Nanobody edits against a bacterial CHRD domain-containing protein

Target, a bacterial CHRD domain-containing protein or one domain of it: MTVSLGQQNGSGESGSATLTKVGDRTKVVINLQSSSATAISQPAHIHKGSCAKLDPTPQYALTNVRVGKSTTTVNVKLDDLRKGSYAINVHKSMADLKTYVACGDIGSAKPSPSGGSGGYKY

Starting nanobody (VHH): QVQLVESGGGSVQAGGSLRLSCVASGDGFVPIYSGWFRQAPGKEREGVAALLYFSGDTYYADSVKGRFTVSLDNAKNTVYLQMNSLKPEDTALYYCAAGDVLSGRLLSPEDYDYWGQGTQVTVSA

Computed backbone of the complex, before any changes:
Amino acid sequence: MTVSLGQQNGSGESGSATLTKVGDRTKVVINLQSSSATAISQPAHIHKGSCAKLDPTPQYALTNVRVGKSTTTVNVKLDDLRKGSYAINVHKSMADLKTYVACGDIGSAKPSPSGGSGGYKY
Amino acid sequence: QVQLVESGGGSVQAGGSLRLSCVASGDGFVPIYSGWFRQAPGKEREGVAALLYFSGDTYYADSVKGRFTVSLDNAKNTVYLQMNSLKPEDTALYYCAAGDVLSGRLLSPEDYDYWGQGTQVTVSA
């Protein structure tokens, strides 16, 4: 599934995250683009809540975004992330964890009216 | 993948102080929590101190409360353990650890995924 990452706090940083099931775990690949210079290494986490009301204590750590990319396999089922209320959040820098720069809701699944094996895509 | 490296161990007389450091290396991430553990010969590994990265909340074993302080330098991604008023019973191999999945049992070693190799602390009478 693909999660859109929107800028936060006027950062000029945006992109997407791709979440893939890997057994009982989830592979998270972040790709960010920026209109201005950023810190070389930007922390990323999965937080409970939504980008509009984010729990500031993260639930799962991701590798830092470097050169616009982060790749992490987290110990959580993809279905649990999809059914829960979670967001992917990128922090400005290691020195400034309180300022957010990009965020996207993993969110609730939408029903699919098309037939098939019962897959649902966001 | 992340690797943890402890430093700052050594020998000290009772009543002395040491500061341990734990530096993360590799691809880099910011853990959700970090902890310090120790193991004396013939004993089980026990939790000493822990810190939540984002709230700054700290937790201590009763045996070290008031003497040890865990802290974080975000800019260096380094966790410290300041050990004051050291006693011979503090002699142990000290480990730092990090967790990438939030847990409620921060002094329990089974809730930590990343471990250092340890640094020896020896306190002589």

The site had two adjoining parts. Along target residues 57 to 64, binder Leu102, Asp100 and Gly28 made backbone-to-backbone hydrogen bonds with Gln59, Ala61 and Asn64, respectively. Nearby, target Pro43, His45, His91, Met94 and Leu97 formed a patch covered by binder Val30 and Phe54. Numbering is sequential along each chain and follows no antibody scheme.

All structures and binding changes here were computed, not measured. Each mutant was built on and compared with the template, the best design up to that point.

1. G28S edited the CDR1 glycine whose backbone bonded to target Asn64. It was predicted to be harmless, with no gain, and the template stayed. Serine kept the same bond, which needs no particular side chain.

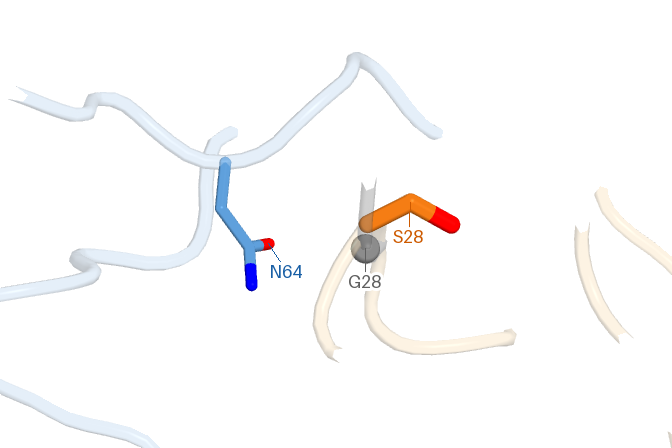
G28S beside target Asn64, with the old side chain gray, the new one orange and target residues blue. Throughout, dashed lines are the polar contacts of just the one model drawn; some don't hold up in repeat predictions, and the text doesn't count them.

2. G28T/I32F changed that glycine and binder Ile32, which lay against target Pro58, Gln59 and Tyr60. The mutant was expected to be a far weaker binder and could not be placed reliably. Phenylalanine may have been too bulky, though the threonine could also have contributed.

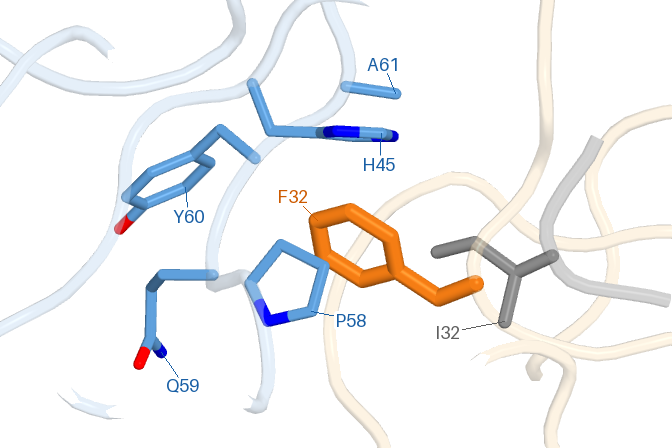
I32F with target Pro58, Gln59 and Tyr60.

3. G26S/I32W replaced Ile32 again, along with binder Gly26, which had no steady target contact. Predicted binding was far worse, with no dependable pose. A second aromatic replacement suggested limited room at position 32, although neither was tested alone.

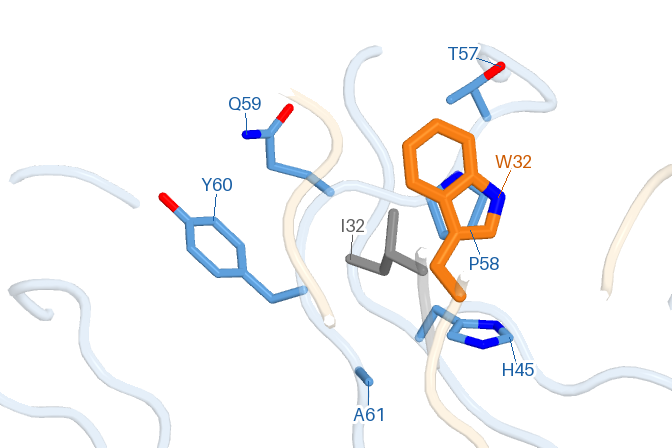
I32W with target Pro58, Gln59 and Tyr60.

4. F29L/F54N removed two binder rings: Phe29 touched target Ala61, and Phe54 in CDR2 covered His45, Pro58, His91 and Leu97. The pair was predicted to be harmless but was not kept. Leu29 reached target Ala61 and Leu62, Asn54 retained only Pro58, and binder Tyr53 replaced Asn77 against target Met94. The gains may have offset the losses.

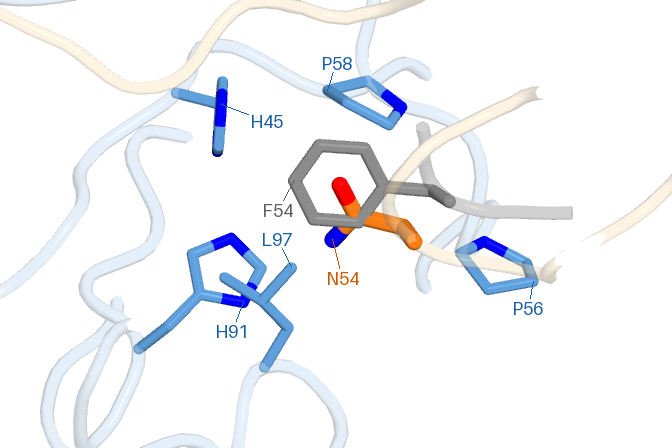
F54N with target His45, Pro58, His91 and Leu97.

5. L102N replaced the CDR3 leucine resting on target Thr57 and Gln59. The edit was predicted to be harmful. Asparagine kept the backbone bond and packing with Gln59 but lost Thr57, which may have mattered because nothing else in this template held it steadily.

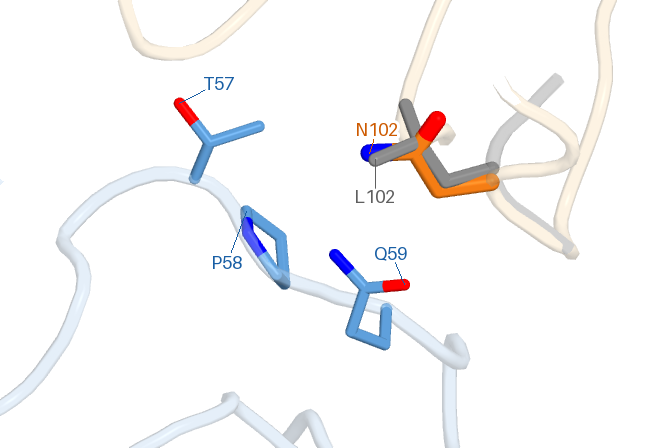
L102N with target Thr57, Pro58 and Gln59.

6. F29V/L52D shrank binder Phe29, on target Ala61, and put a charge in place of CDR2 Leu52, which had no steady contact. This mutant was predicted to bind better and became the template. Val29 met target Thr63, while Asp52 grazed Thr57. Binder Tyr53 gained packing on target Met94, framework Asn74 bonded to that methionine's backbone, and binder Asp100 settled against Ala61. The benefit may have come from this wider adjustment, and neither edit could be credited alone.

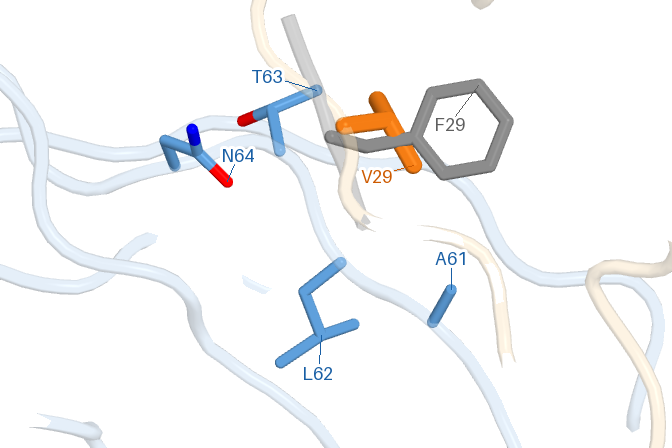
F29V with target Ala61, Leu62, Thr63 and Asn64.

7. V29I/L102D altered binder Val29, on target Thr63, and Leu102, on Thr57 and Gln59. A weaker binder was expected. Ile29 shifted to Ala61 and Leu62, and Asp102 bonded to Gln59 but left Thr57. Losing that packing, or adding a second acid near binder Asp52, could explain the result.

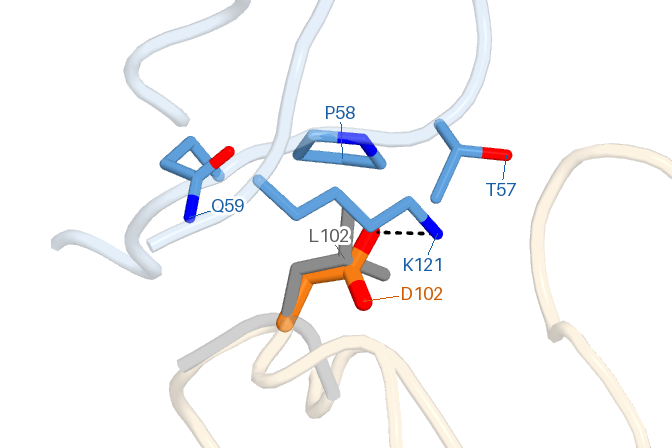
L102D with target Thr57, Pro58, Gln59 and Lys121.

8. V30I/F54W enlarged binder Val30, which touched target Pro43, His45, Met94 and Leu97, and Phe54 on the same patch. The pair was predicted to be very harmful. No reliable pose emerged, so crowding was only a plausible guess.

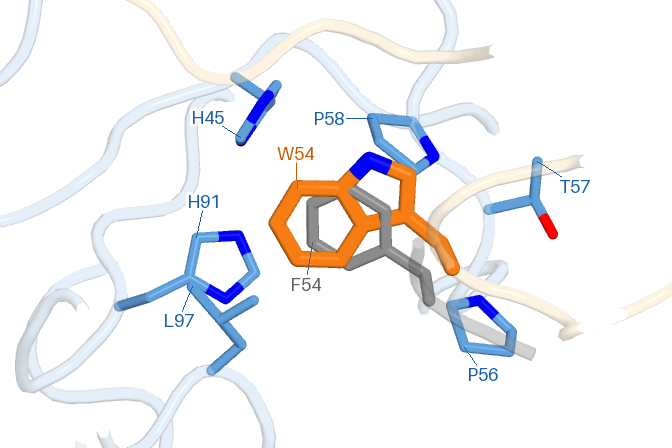
F54W with target His45, Pro58, His91 and Leu97.

9. V30H/D100T changed the same valine and CDR3 Asp100, which bonded to and rested on target Ala61. The mutant was expected to be a stronger binder, and both edits were carried forward. His30 lay against target Pro43, Met94 and Leu97, its backbone bonding to Asn64 as well as His45. Thr100 kept the Ala61 contacts, while binder Val29 lost its packing on Thr63, and Tyr53 and Asn74 let go of Met94. Either the added bond or the removed charge may have helped.

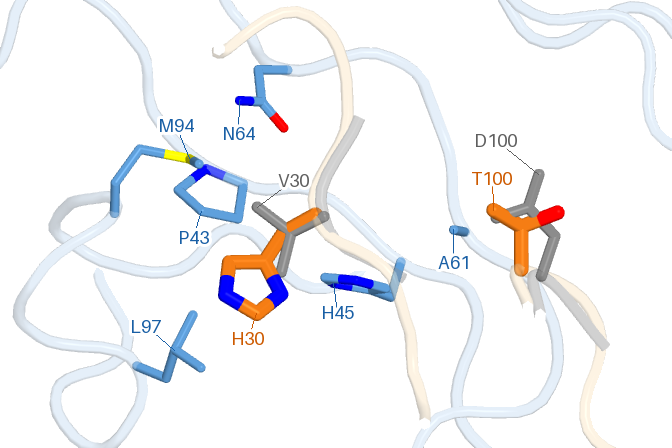
V30H/D100T with target Pro43, His45, Ala61, Asn64, Met94 and Leu97.

10. P31L/F54Q replaced binder Pro31, which brushed target His45, and Phe54, which lay against it. Binding was predicted to be far worse, and the pose was uncertain. Losing either the proline's rigidity or the ring's packing could have been responsible.

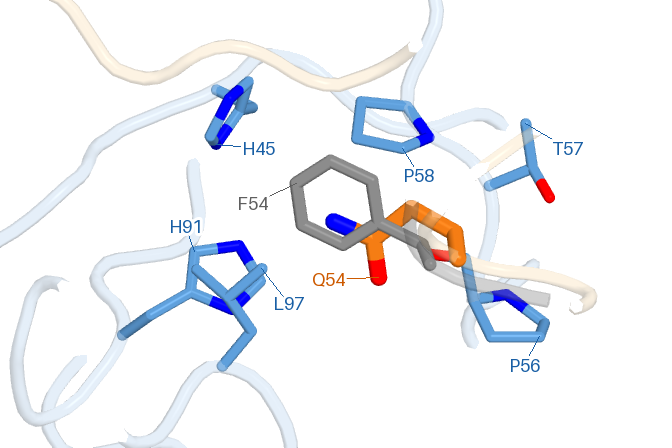
F54Q laid onto the earlier design's pose, with target His45, Pro58, His91 and Leu97.

11. H30M/Y53F edited binder His30, on target Pro43, Met94 and Leu97, and Tyr53, which just reached Leu97. Predicted binding was about the same, so the template stayed. Met30 kept the histidine's contacts and added packing on His45, while Phe53 had no steady contact. Position 30 apparently did not require a ring.

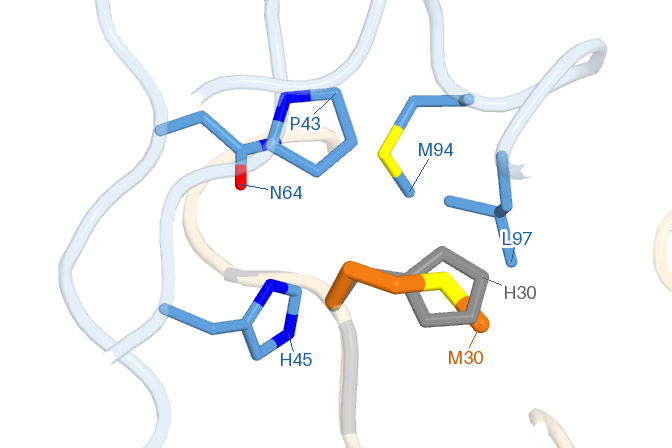
H30M with target Pro43, His45, Met94 and Leu97.

12. V29F/R105G restored phenylalanine at binder Val29, now only skimming target Ala61, Leu62, Asn64 and Met94, and replaced CDR3 Arg105, which had no steady contact. The edits were predicted to be harmful. Phe29 grazed Leu62, Thr63 and Asn64, and Gly105 held nothing, so the contacts did not explain the loss.

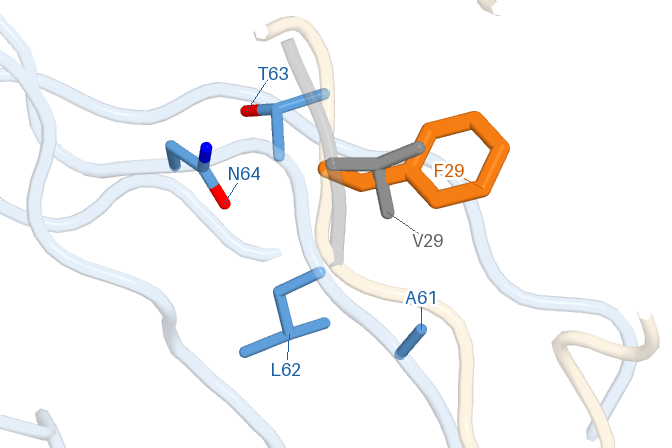
V29F with target Ala61, Leu62, Thr63 and Asn64.

13. H30L/F54I put branched aliphatic side chains in place of binder His30 and Phe54, both on the patch around target Leu97. A far weaker binder was expected. Its placement was unreliable, but the outcome suggested that hydrophobicity alone did not satisfy this patch.

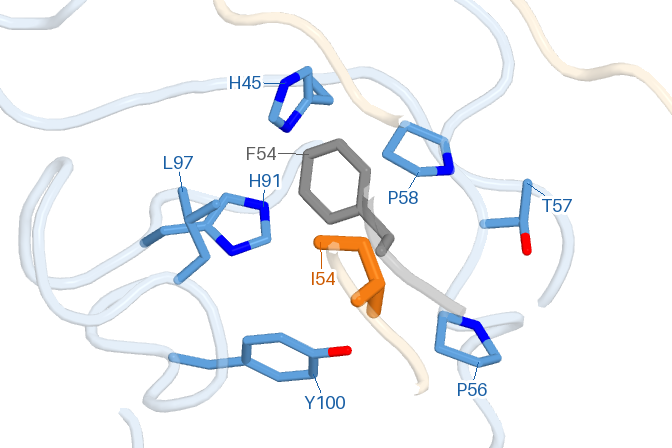
F54I with target His45, Pro58, His91 and Leu97.

14. I32A trimmed the binder isoleucine lying on target Pro58, Gln59 and Tyr60. This single edit was predicted to be very harmful and left no trustworthy pose. Together with the aromatic mutants, it suggested a need for a medium-sized hydrophobic side chain.

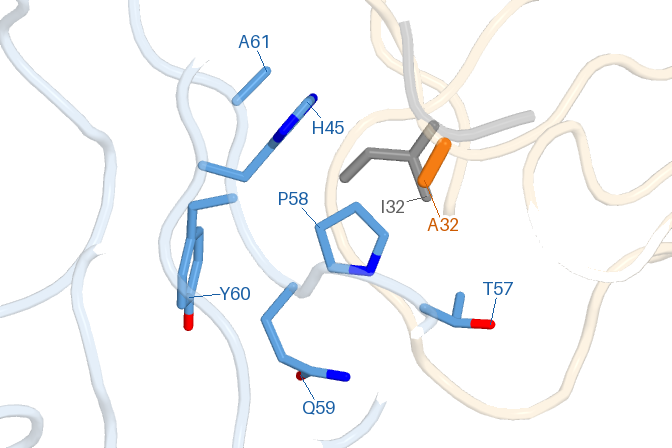
I32A with target Pro58, Gln59 and Tyr60.

15. L102N was made on the current template, where binder Leu102 still touched target Thr57 and Gln59. It was predicted to be helpful and was carried forward. Asn102 kept the Gln59 contacts and added a hydrogen bond to the backbone of target Pro58, absent in mutant 5. Binder Asp52 held Thr57 in this design, which may have freed position 102 for a polar role.

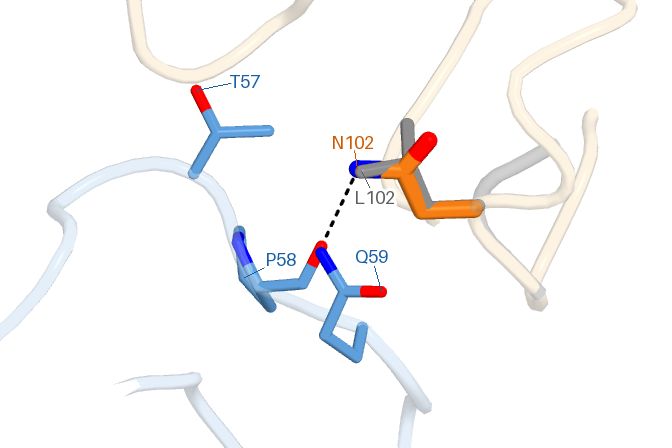
L102N with target Thr57, Pro58 and Gln59.

16. H30N/V101I changed binder His30, on target Pro43, Met94 and Leu97, and CDR3 Val101, on Tyr60. The mutant was predicted to bind far worse. Ile101 still touched Tyr60, whereas Asn30 gained a bond to Asn64 but lost Met94 and Leu97. That lost packing was the likelier cause, even though binder Asp27 picked up Met94.

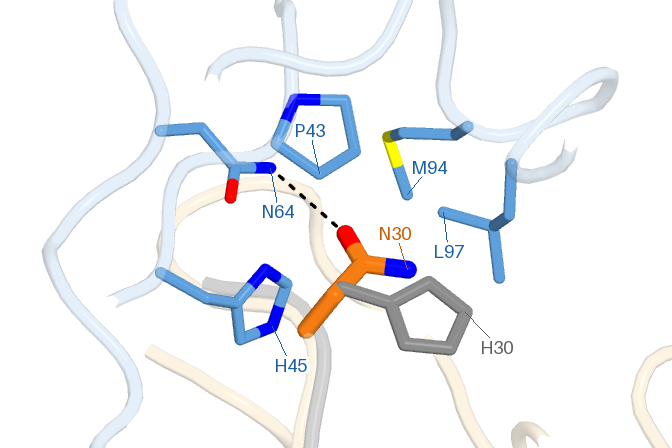
H30N with target Pro43, Asn64, Met94 and Leu97.

17. D52G/F54M replaced binder Asp52, hydrogen-bonded to target Thr57, and Phe54, on His45, Pro58, His91 and Leu97. Together they were predicted to be very harmful. Gly52 lost Thr57, Met54 missed His91, and binder Asn102 lost its bond to Pro58. Either edit could have loosened this shared corner.

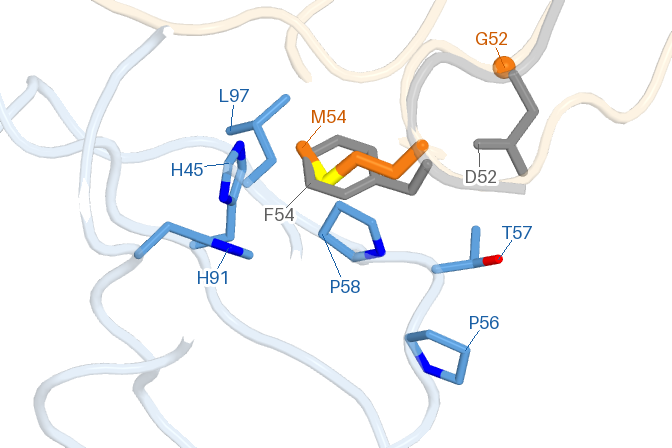
D52G/F54M with target His45, Thr57, Pro58 and His91.

18. F54L changed only the binder ring covering target His45, Pro58, His91 and Leu97. The mutant was expected to be a far weaker binder. Leucine kept Pro58 and Leu97 but lost both histidines, which a flat ring probably suits better. Mutant 4 tolerated losing them, however, in another template and alongside a second edit.

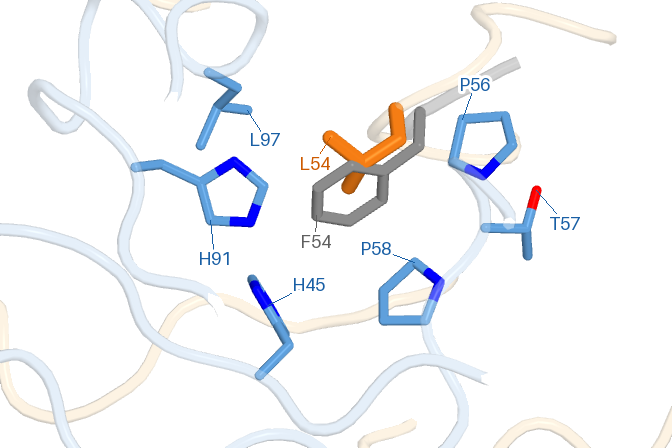
F54L with target His45, Pro58, His91 and Leu97.

The best design was mutant 15, carrying F29V/V30H/L52D/D100T/L102N. It was predicted to bind far better than the starting nanobody, with a confidently modelled interface.

Final sequence: QVQLVESGGGSVQAGGSLRLSCVASGDGVHPIYSGWFRQAPGKEREGVAALDYFSGDTYYADSVKGRFTVSLDNAKNTVYLQMNSLKPEDTALYYCAAGTVNSGRLLSPEDYDYWGQGTQVTVSA

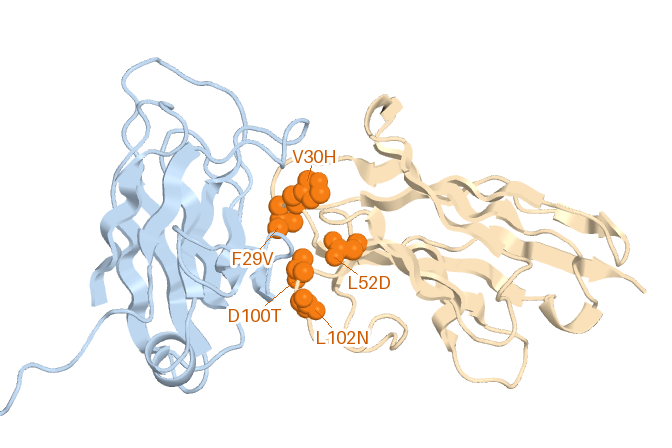
The whole final complex, with the target pale blue, the binder pale orange and side chains that differ from the start as orange spheres.

The predictions favored a binder that paired its backbone with target Gln59, Ala61 and Asn64 through positions 102, 100 and 28, and surrounded those bonds with close packing. Binder Ile32 lay on target Pro58 to Tyr60, Val101 on Tyr60, and Phe54 across His45, Pro58, His91 and Leu97. Position 30 suited a side chain reaching target Pro43, Met94 and Leu97, as histidine and methionine did.

Polar contacts completed the interface. Binder Asp52 bonded to target Thr57, and Asn102 was favored over leucine only in the later template, which included that aspartate. Binder Asp27 formed a salt bridge with target Arg66, though no edit tested its value.

The predictions argued against shrinking Ile32 or swapping Phe54 for leucine. On the weaker evidence of paired edits, they also disfavored aromatics at 32, most other replacements at 54, asparagine at 30 and aspartate at 102.